Biochemist: The target is phosphoribosyl-AMP cyclohydrolase from Candidatus Aquicultor secundus, an enzyme of histidine biosynthesis.

The target sequence, possibly one domain of the protein, is: MQILEELKFDSNGLIPAIIQEVGTNEILMVAYMNKESVKKTIETGRTWFWSRSRQQYWCKGDTSGHIQNVKEIRYDCDADALLVLVEQVGVACHTGHKSCFFRAIDTTTGESVKIADPEITTL

The starting minibinder, 73 residues long, is: GRAELEARANRLQDEAMALVDEIEAMGPDPNIADARGMVENMMIINDVKSPRSMIAASQRMKSKLERALRELQ

Predicted complex (target, then binder):
Amino acid sequence: MQILEELKFDSNGLIPAIIQEVGTNEILMVAYMNKESVKKTIETGRTWFWSRSRQQYWCKGDTSGHIQNVKEIRYDCDADALLVLVEQVGVACHTGHKSCFFRAIDTTTGESVKIADPEITTL
Amino acid sequence: GRAELEARANRLQDEAMALVDEIEAMGPDPNIADARGMVENMMIINDVKSPRSMIAASQRMKSKLERALRELQ
């Protein structure tokens, strides 16, 4: 797959992937892929991530059913970051929130503000 | 260092997943399916997030699962 030779992976073999929901345009999460997980993502149409600390591939949602169906993959001007557009089933965040970006910094006060509630409650 | 903290987070998540397995062995529970998914999500983002934050989140999930298991025994 020739595109994998054009992408720029960092010194640890990683490329950041920003995951965005189609329709809402909400940024859901950021995680790392390596060359093989990018290949798996393209081939399966599901987001695949690489955990450096676990040395393990991870297909988002295989256990939970909170899968990310890939609709489009874009890469940035230097080919060192990915934007992956997905249909998100369920939630993307380990906190139960649709998006991991559920807290904002008020740009007038500098204070933290919660802008969303979790959609799934934990035990 | 960072590597030690990451290893600690990984261990806590492995322990949490083992607790999910124990509870599921006692019968279907939709709340446990949600917990499994949240631990899975923690495992995916460990390298992106602060290890200290992941340790704290993993400890909280583990404590909830330990309580749930005690209620079933």

Where does it sit?

Structural biologist: Across target strands and loops, including R52 to R54, K60 to H66 and the region around H94, and beside the target's tail, I120 to L123. The binder's second helix makes most of the contacts, helped by helices 1 and 3. All structures and binding changes here are computed predictions, not experimental observations.

Biochemist: How does the first candidate, K64L, fare?

Structural biologist: Binder K64, in helix 3, rests against target L123. Predicted affinity falls with leucine. The candidate cannot be placed reliably, so its contacts offer no explanation.

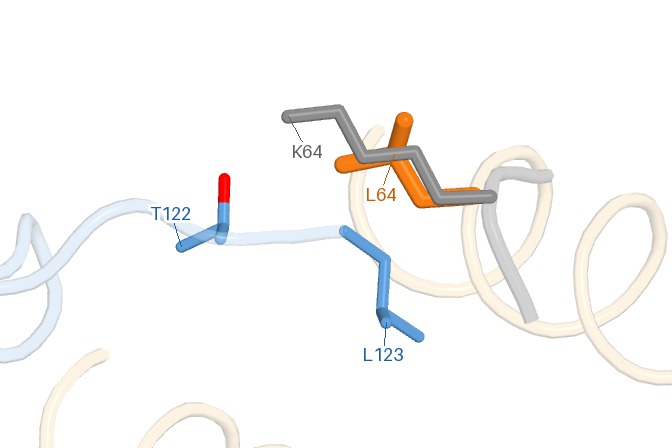
K64L is overlaid on the earlier pose near target T122 and L123, with the old side chain gray, the new one orange and target residues blue. Each close-up shows one of several predicted models, with close polar atoms joined by dashes; some don't hold up in repeat predictions, and the text doesn't count them.

Biochemist: What about R36K/L65K?

Structural biologist: Binder R36, in helix 2, lies against target T63, and L65, in helix 3, against target L123. The pair scores far below the start, and its position is uncertain. Putting a charge at a hydrophobic contact may be costly, but either change could be responsible.

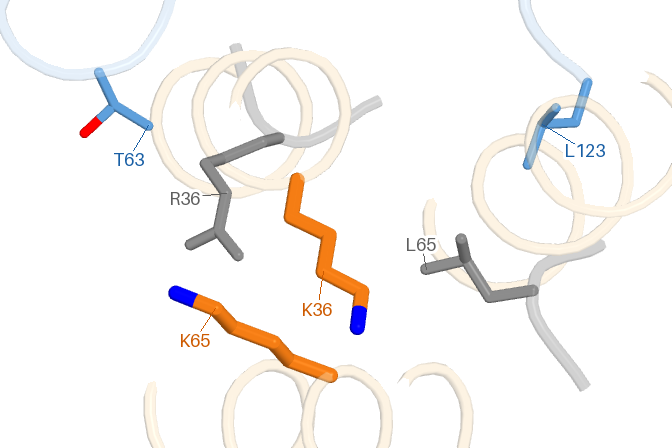
R36K/L65K is overlaid on the earlier pose beside target T63 and L123.

Biochemist: And R36Q/M54F?

Structural biologist: This replaces the same arginine along with helix 3's M54, which grazes target H94. The modelled interface deteriorates sharply, leaving no dependable pose. Both candidates lacking R36 do badly, which hints that it matters, though neither isolates it.

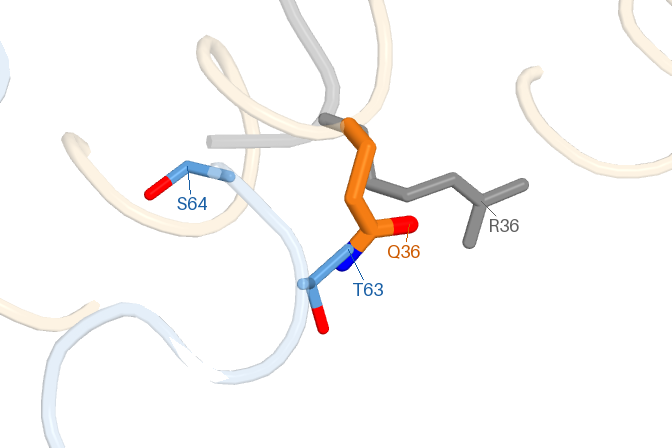
R36Q is overlaid on the earlier pose near target T63 and S64.

Biochemist: What does E40R do?

Structural biologist: Binder E40, in helix 2, touches target W58 and hydrogen-bonds to T63, S64 and the backbone of G61 and T63. Arginine is predicted to weaken binding. Its placement is unclear, but it probably cannot replace a carboxylate as an acceptor for that loop's amides and hydroxyls.

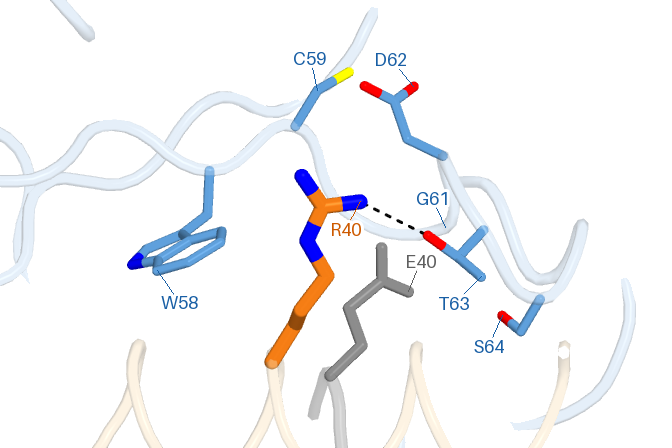
E40R is shown with target W58, C59 and G61 to S64.

Biochemist: How about N31D/M38L?

Structural biologist: Both are in helix 2, where N31 brushes target L123 and M38 meets target H94, I120 and T122. Predicted affinity rises, and this becomes the running best. D31 still only brushes L123, while L38 contacts target H94, G96 and T122. Binder N41 gains a hydrogen bond to the target's C93 backbone, though binder E40 leaves target W58. Leucine may seat the helix better, but the pair alone cannot assign credit.

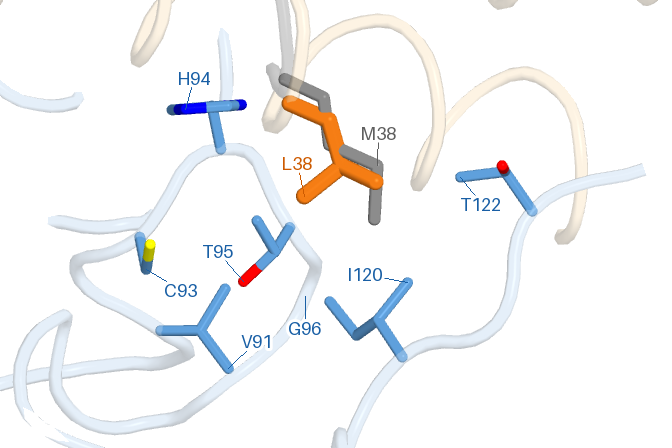
M38L is shown among target V91, C93 to G96, I120 and T122.

Biochemist: On that background, what happens with L65I?

Structural biologist: Binder L65 leans on target L123. Predicted affinity is about unchanged, so leucine stays. Isoleucine hardly reaches L123, while binder Q13 gains a hydrogen bond to target R54. Close packing here may be dispensable.

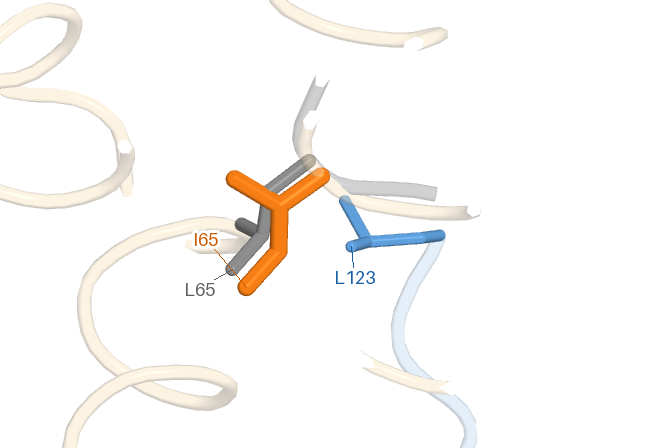
L65I is shown beside target L123.

Biochemist: And Q13Y/I45V?

Structural biologist: Q13, in helix 1, skims target R54, and I45, in helix 2, presses against target H94. The candidate scores below the running best and has no trustworthy pose. Valine might underfill its space, or tyrosine might crowd R54; the effects cannot be separated.

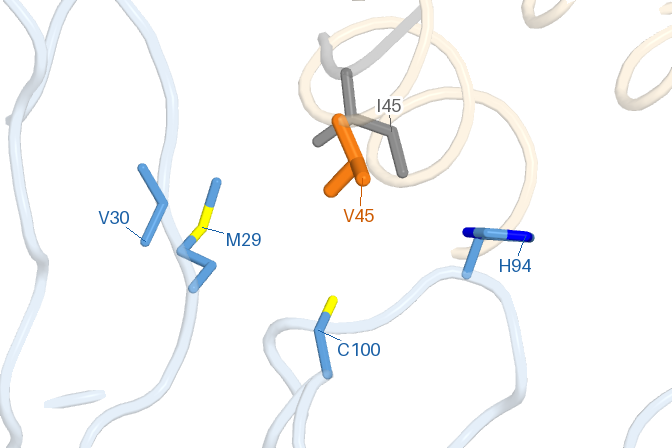
I45V is shown with target M29, V30, H94 and C100.

Biochemist: What about I45L?

Structural biologist: This swaps the isoleucine against target H94 for its isomer. The modelled interface improves, and the change is kept. L45 lightly touches target M29, V30, A92, C93, H94 and C100. Binder M54 now settles against H94, and binder E40 bonds to the target's S64 backbone. Moving the branch away from the helix backbone may let neighbouring residues fit better.

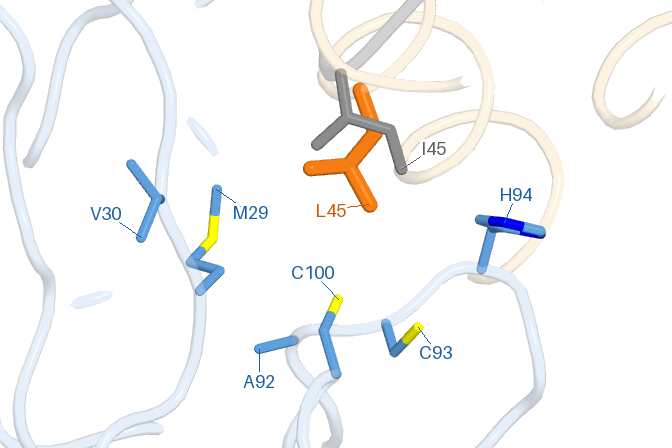
I45L is shown among target M29, V30, A92 to H94 and C100.

Biochemist: How does D14P/G37L do?

Structural biologist: D14, in helix 1, forms a salt bridge with target R54, while G37, in helix 2, just reaches target S64 and H66. Predicted affinity falls steeply, with no reliable placement. Proline removes the charge and tends to break helices, and leucine may be too bulky, so either could explain it.

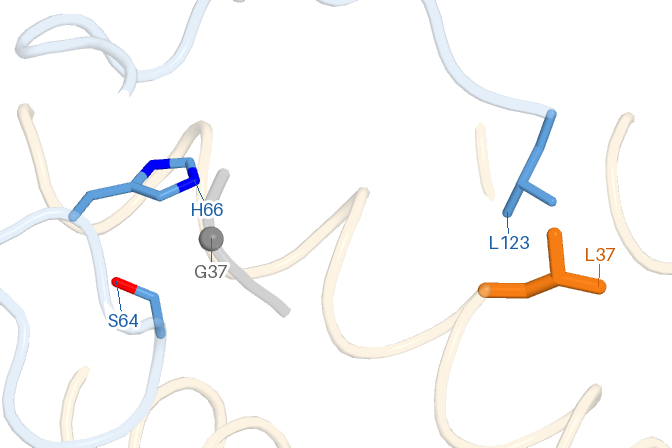
G37L is overlaid on the earlier pose near target S64, H66 and L123.

Biochemist: And R2Y/A57K?

Structural biologist: R2, in helix 1, sits near the similarly charged target R52, and A57, in helix 3, grazes target H94. This scores far below the running best. Y2 removes the like-charge pairing and K57 lies against H94, but binder N10 loses its hydrogen bond to target S53, and binder L38 and E40 lose packing against target G96 and G61, respectively. The local gains may come at the price of shifting the binder.

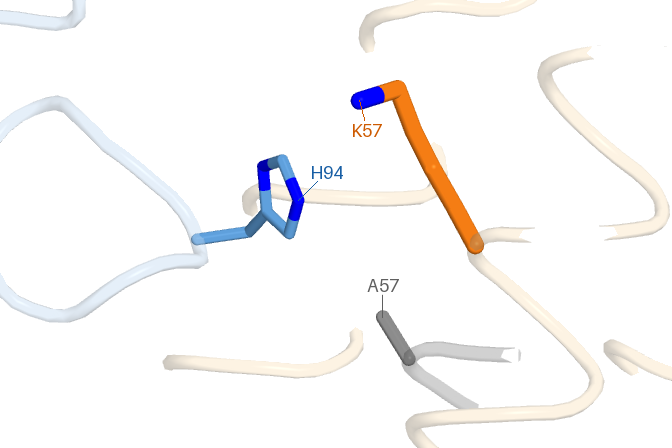
A57K is shown beside target H94.

Biochemist: What happens on reverting with L38M?

Structural biologist: In the running best, binder L38 contacts target H94, G96 and I120. Restoring methionine is predicted to weaken binding. It meets target H94 and T95 instead, and binder E40 loses packing against target T63, although binder D47 gains a salt bridge to target R52. This isolates leucine's advantage, probably a matter of its compact, less flexible shape.

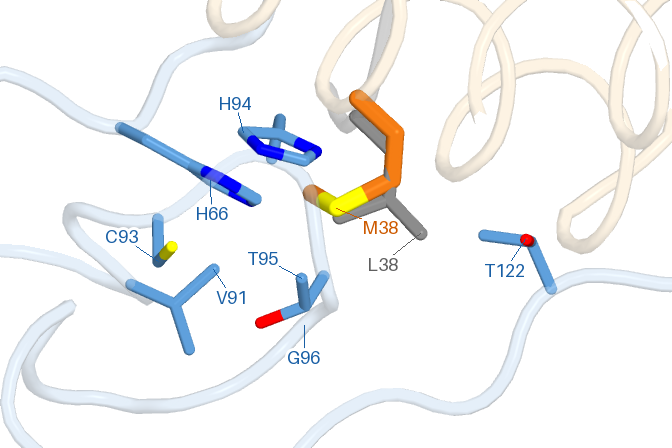
L38M is shown among target H66, V91, C93 to G96 and T122.

Biochemist: What about I44Q?

Structural biologist: I44, in helix 2, nestles against target F49, W58 and K60. The modelled interface deteriorates. Glutamine keeps W58 and K60 and bonds to the target's C59 backbone, but loses F49, while binder E40 loses its bond to target G61. The new hydrogen bond apparently cannot repay lost hydrophobic packing in this aromatic patch.

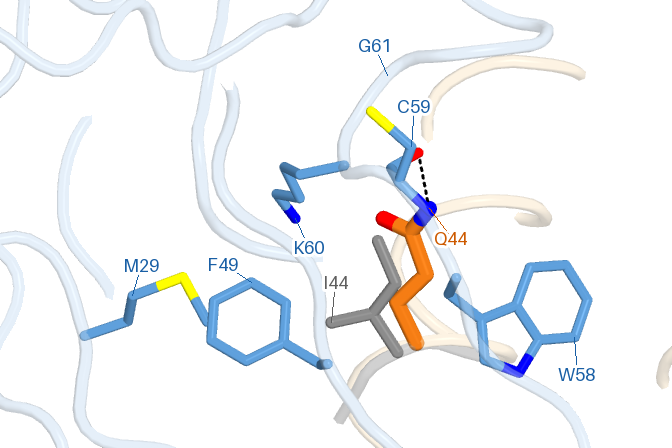
I44Q is shown with target M29, F49 and W58 to G61.

Biochemist: And N41T/M43R, both in helix 2?

Structural biologist: Binder N41 hydrogen-bonds to target K60 and the V91 and C93 backbone, and binder M43 rests on target W58. Predicted affinity falls. Threonine keeps the K60 bond but loses those to the backbone, and arginine brings positive charge close to target R54. Both are plausible costs.

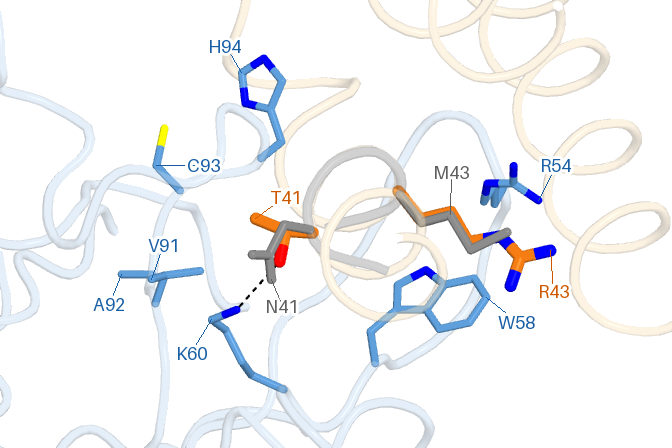
N41T/M43R is shown with target R54, W58, K60 and V91 to H94.

Biochemist: How does G37A/L45Q compare?

Structural biologist: Binder G37 skims target S64 and H66, and binder L45 loosely contacts the patch around target M29 and H94. The candidate scores about level with the running best and is not kept. A37 now meets H66 and Q45 meets H94, while binder L38 and E40 lose some contacts. The changes could be neutral or could cancel.

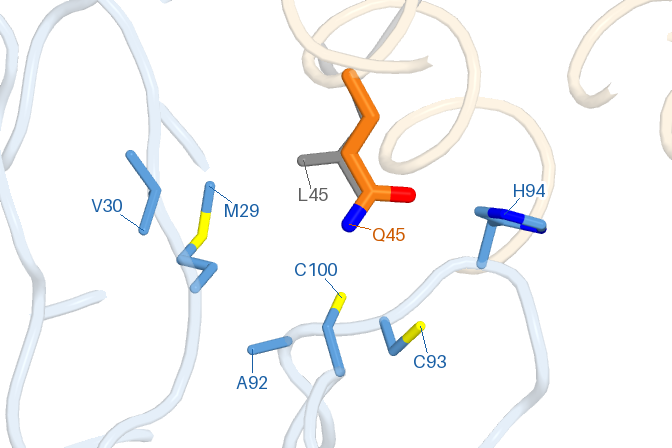
L45Q is shown among target M29, V30, A92 to H94 and C100.

Biochemist: And G37A alone?

Structural biologist: Only the glycine near target S64 and H66 is replaced. Predicted affinity rises, giving a new running best. The methyl group sits against H66, though binder E40 loses packing against target T63 and S64. Alanine probably fills a small gap and steadies the helix. By inference, L45Q offsets that benefit in the paired candidate.

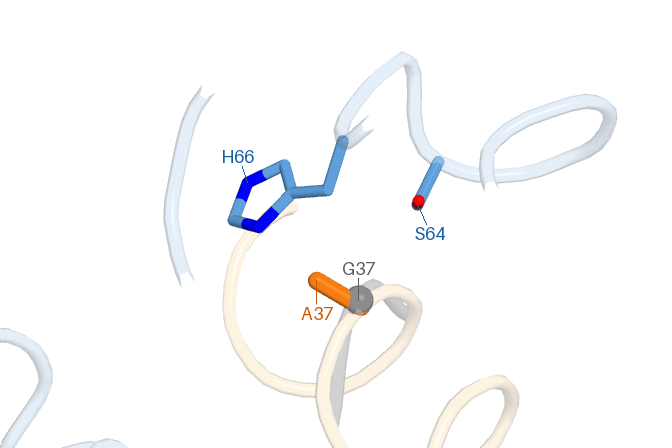
G37A is shown beside target S64 and H66.

Biochemist: What does E40D do?

Structural biologist: Binder E40 now hydrogen-bonds to the target backbone at G61, D62 and T63, and to the T63 and S64 side chains. Aspartate scores below the running best. It makes only glancing contact with the loop, suggesting that the same charge is insufficient without glutamate's reach.

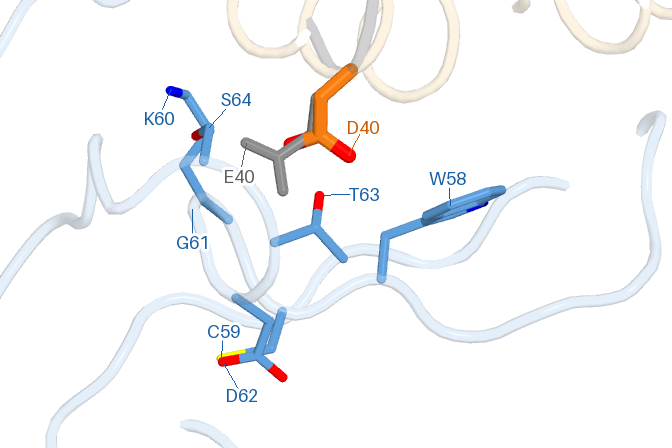
E40D is shown with target W58 to S64.

Biochemist: How about D34H?

Structural biologist: D34, in helix 2, lies against target I120 and T122. Predicted affinity holds roughly steady, so aspartate stays. Histidine keeps I120 and bonds to the target's T121 backbone, while binder A35 and M61 pick up T122. The tail may be too adaptable for extra contacts to count for much.

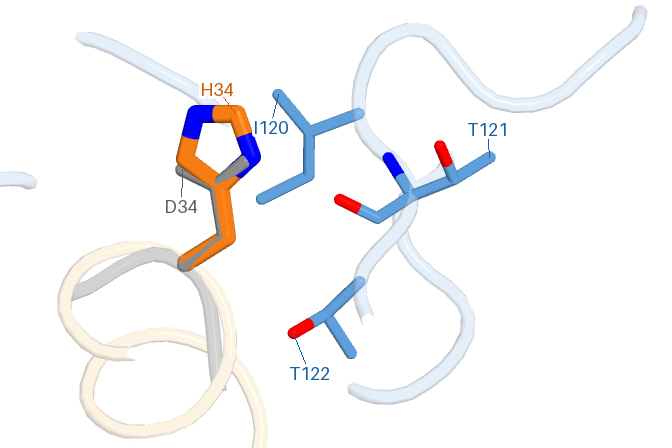
D34H is shown beside target I120, T121 and T122.

Biochemist: And D47Y?

Structural biologist: D47, in helix 2, touches target S51, forms a salt bridge with R52, and hydrogen-bonds to S53 and the backbone of R52 and S53. Tyrosine is predicted to weaken binding greatly. It trades that network for contact with target Y32, and binder E6 also loses its salt bridge to R52. This loop seems to need a small, charged acceptor.

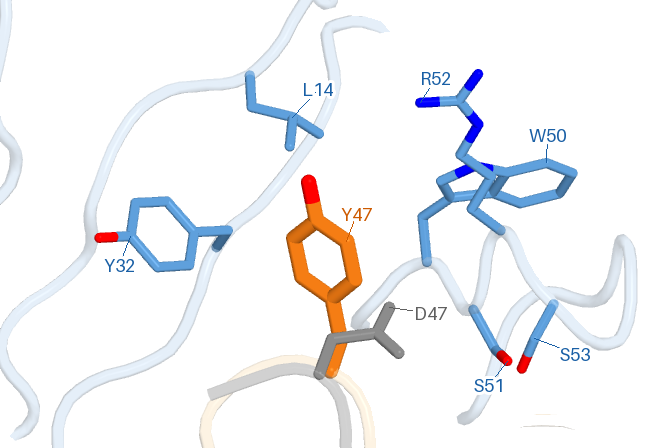
D47Y is shown with target L14, Y32 and W50 to S53.

Biochemist: Which design is best overall?

Structural biologist: The one carrying N31D/G37A/M38L/I45L. It scores far above the start, and its interface is predicted with confidence.

Its sequence is: GRAELEARANRLQDEAMALVDEIEAMGPDPDIADARALVENMMILNDVKSPRSMIAASQRMKSKLERALRELQ

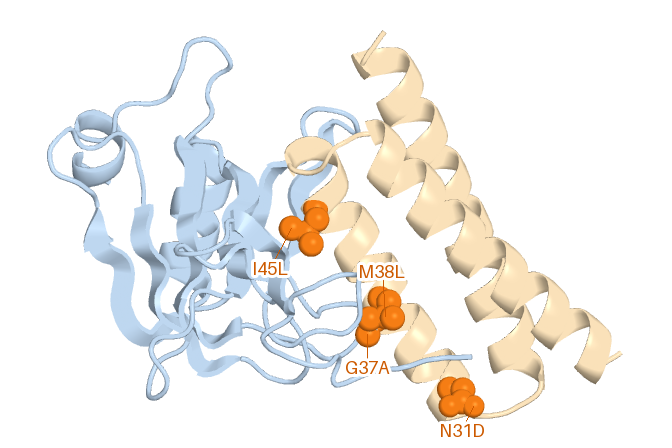
The final complex shows the target in pale blue, the binder in pale orange and side chains that differ from the start as orange spheres.

Biochemist: So what does this target want from a binder?

Structural biologist: The predictions favor a helix 2 with precisely sized acidic anchors: glutamate at 40 for the target's G61 to S64 loop, and aspartate at 47 for target S51 to S53. Between them, they favor hydrophobic isoleucine at 44 against target F49 and W58, leucines at 38 and 45 near the target's H94 loop, and a small alanine at 37 against target H66.

Binder N41 bonds to the target backbone, and binder E6, N10 and D14 engage target R52 to R54. These look worth keeping, as does binder R36, though none is tested alone; D31's contribution is likewise unresolved. Binder positions 34 and 65, facing the target's tail, tolerate histidine and isoleucine respectively.

The predictions disfavor shortening or reversing the charge of E40, a bulky aromatic at 47, and glutamine in place of hydrophobic packing. Paired changes also suggest caution with proline in helix 1, bulk at 37 and positive charge near target R54. Across these candidates, small adjustments of shape that preserve the polar anchors fare best.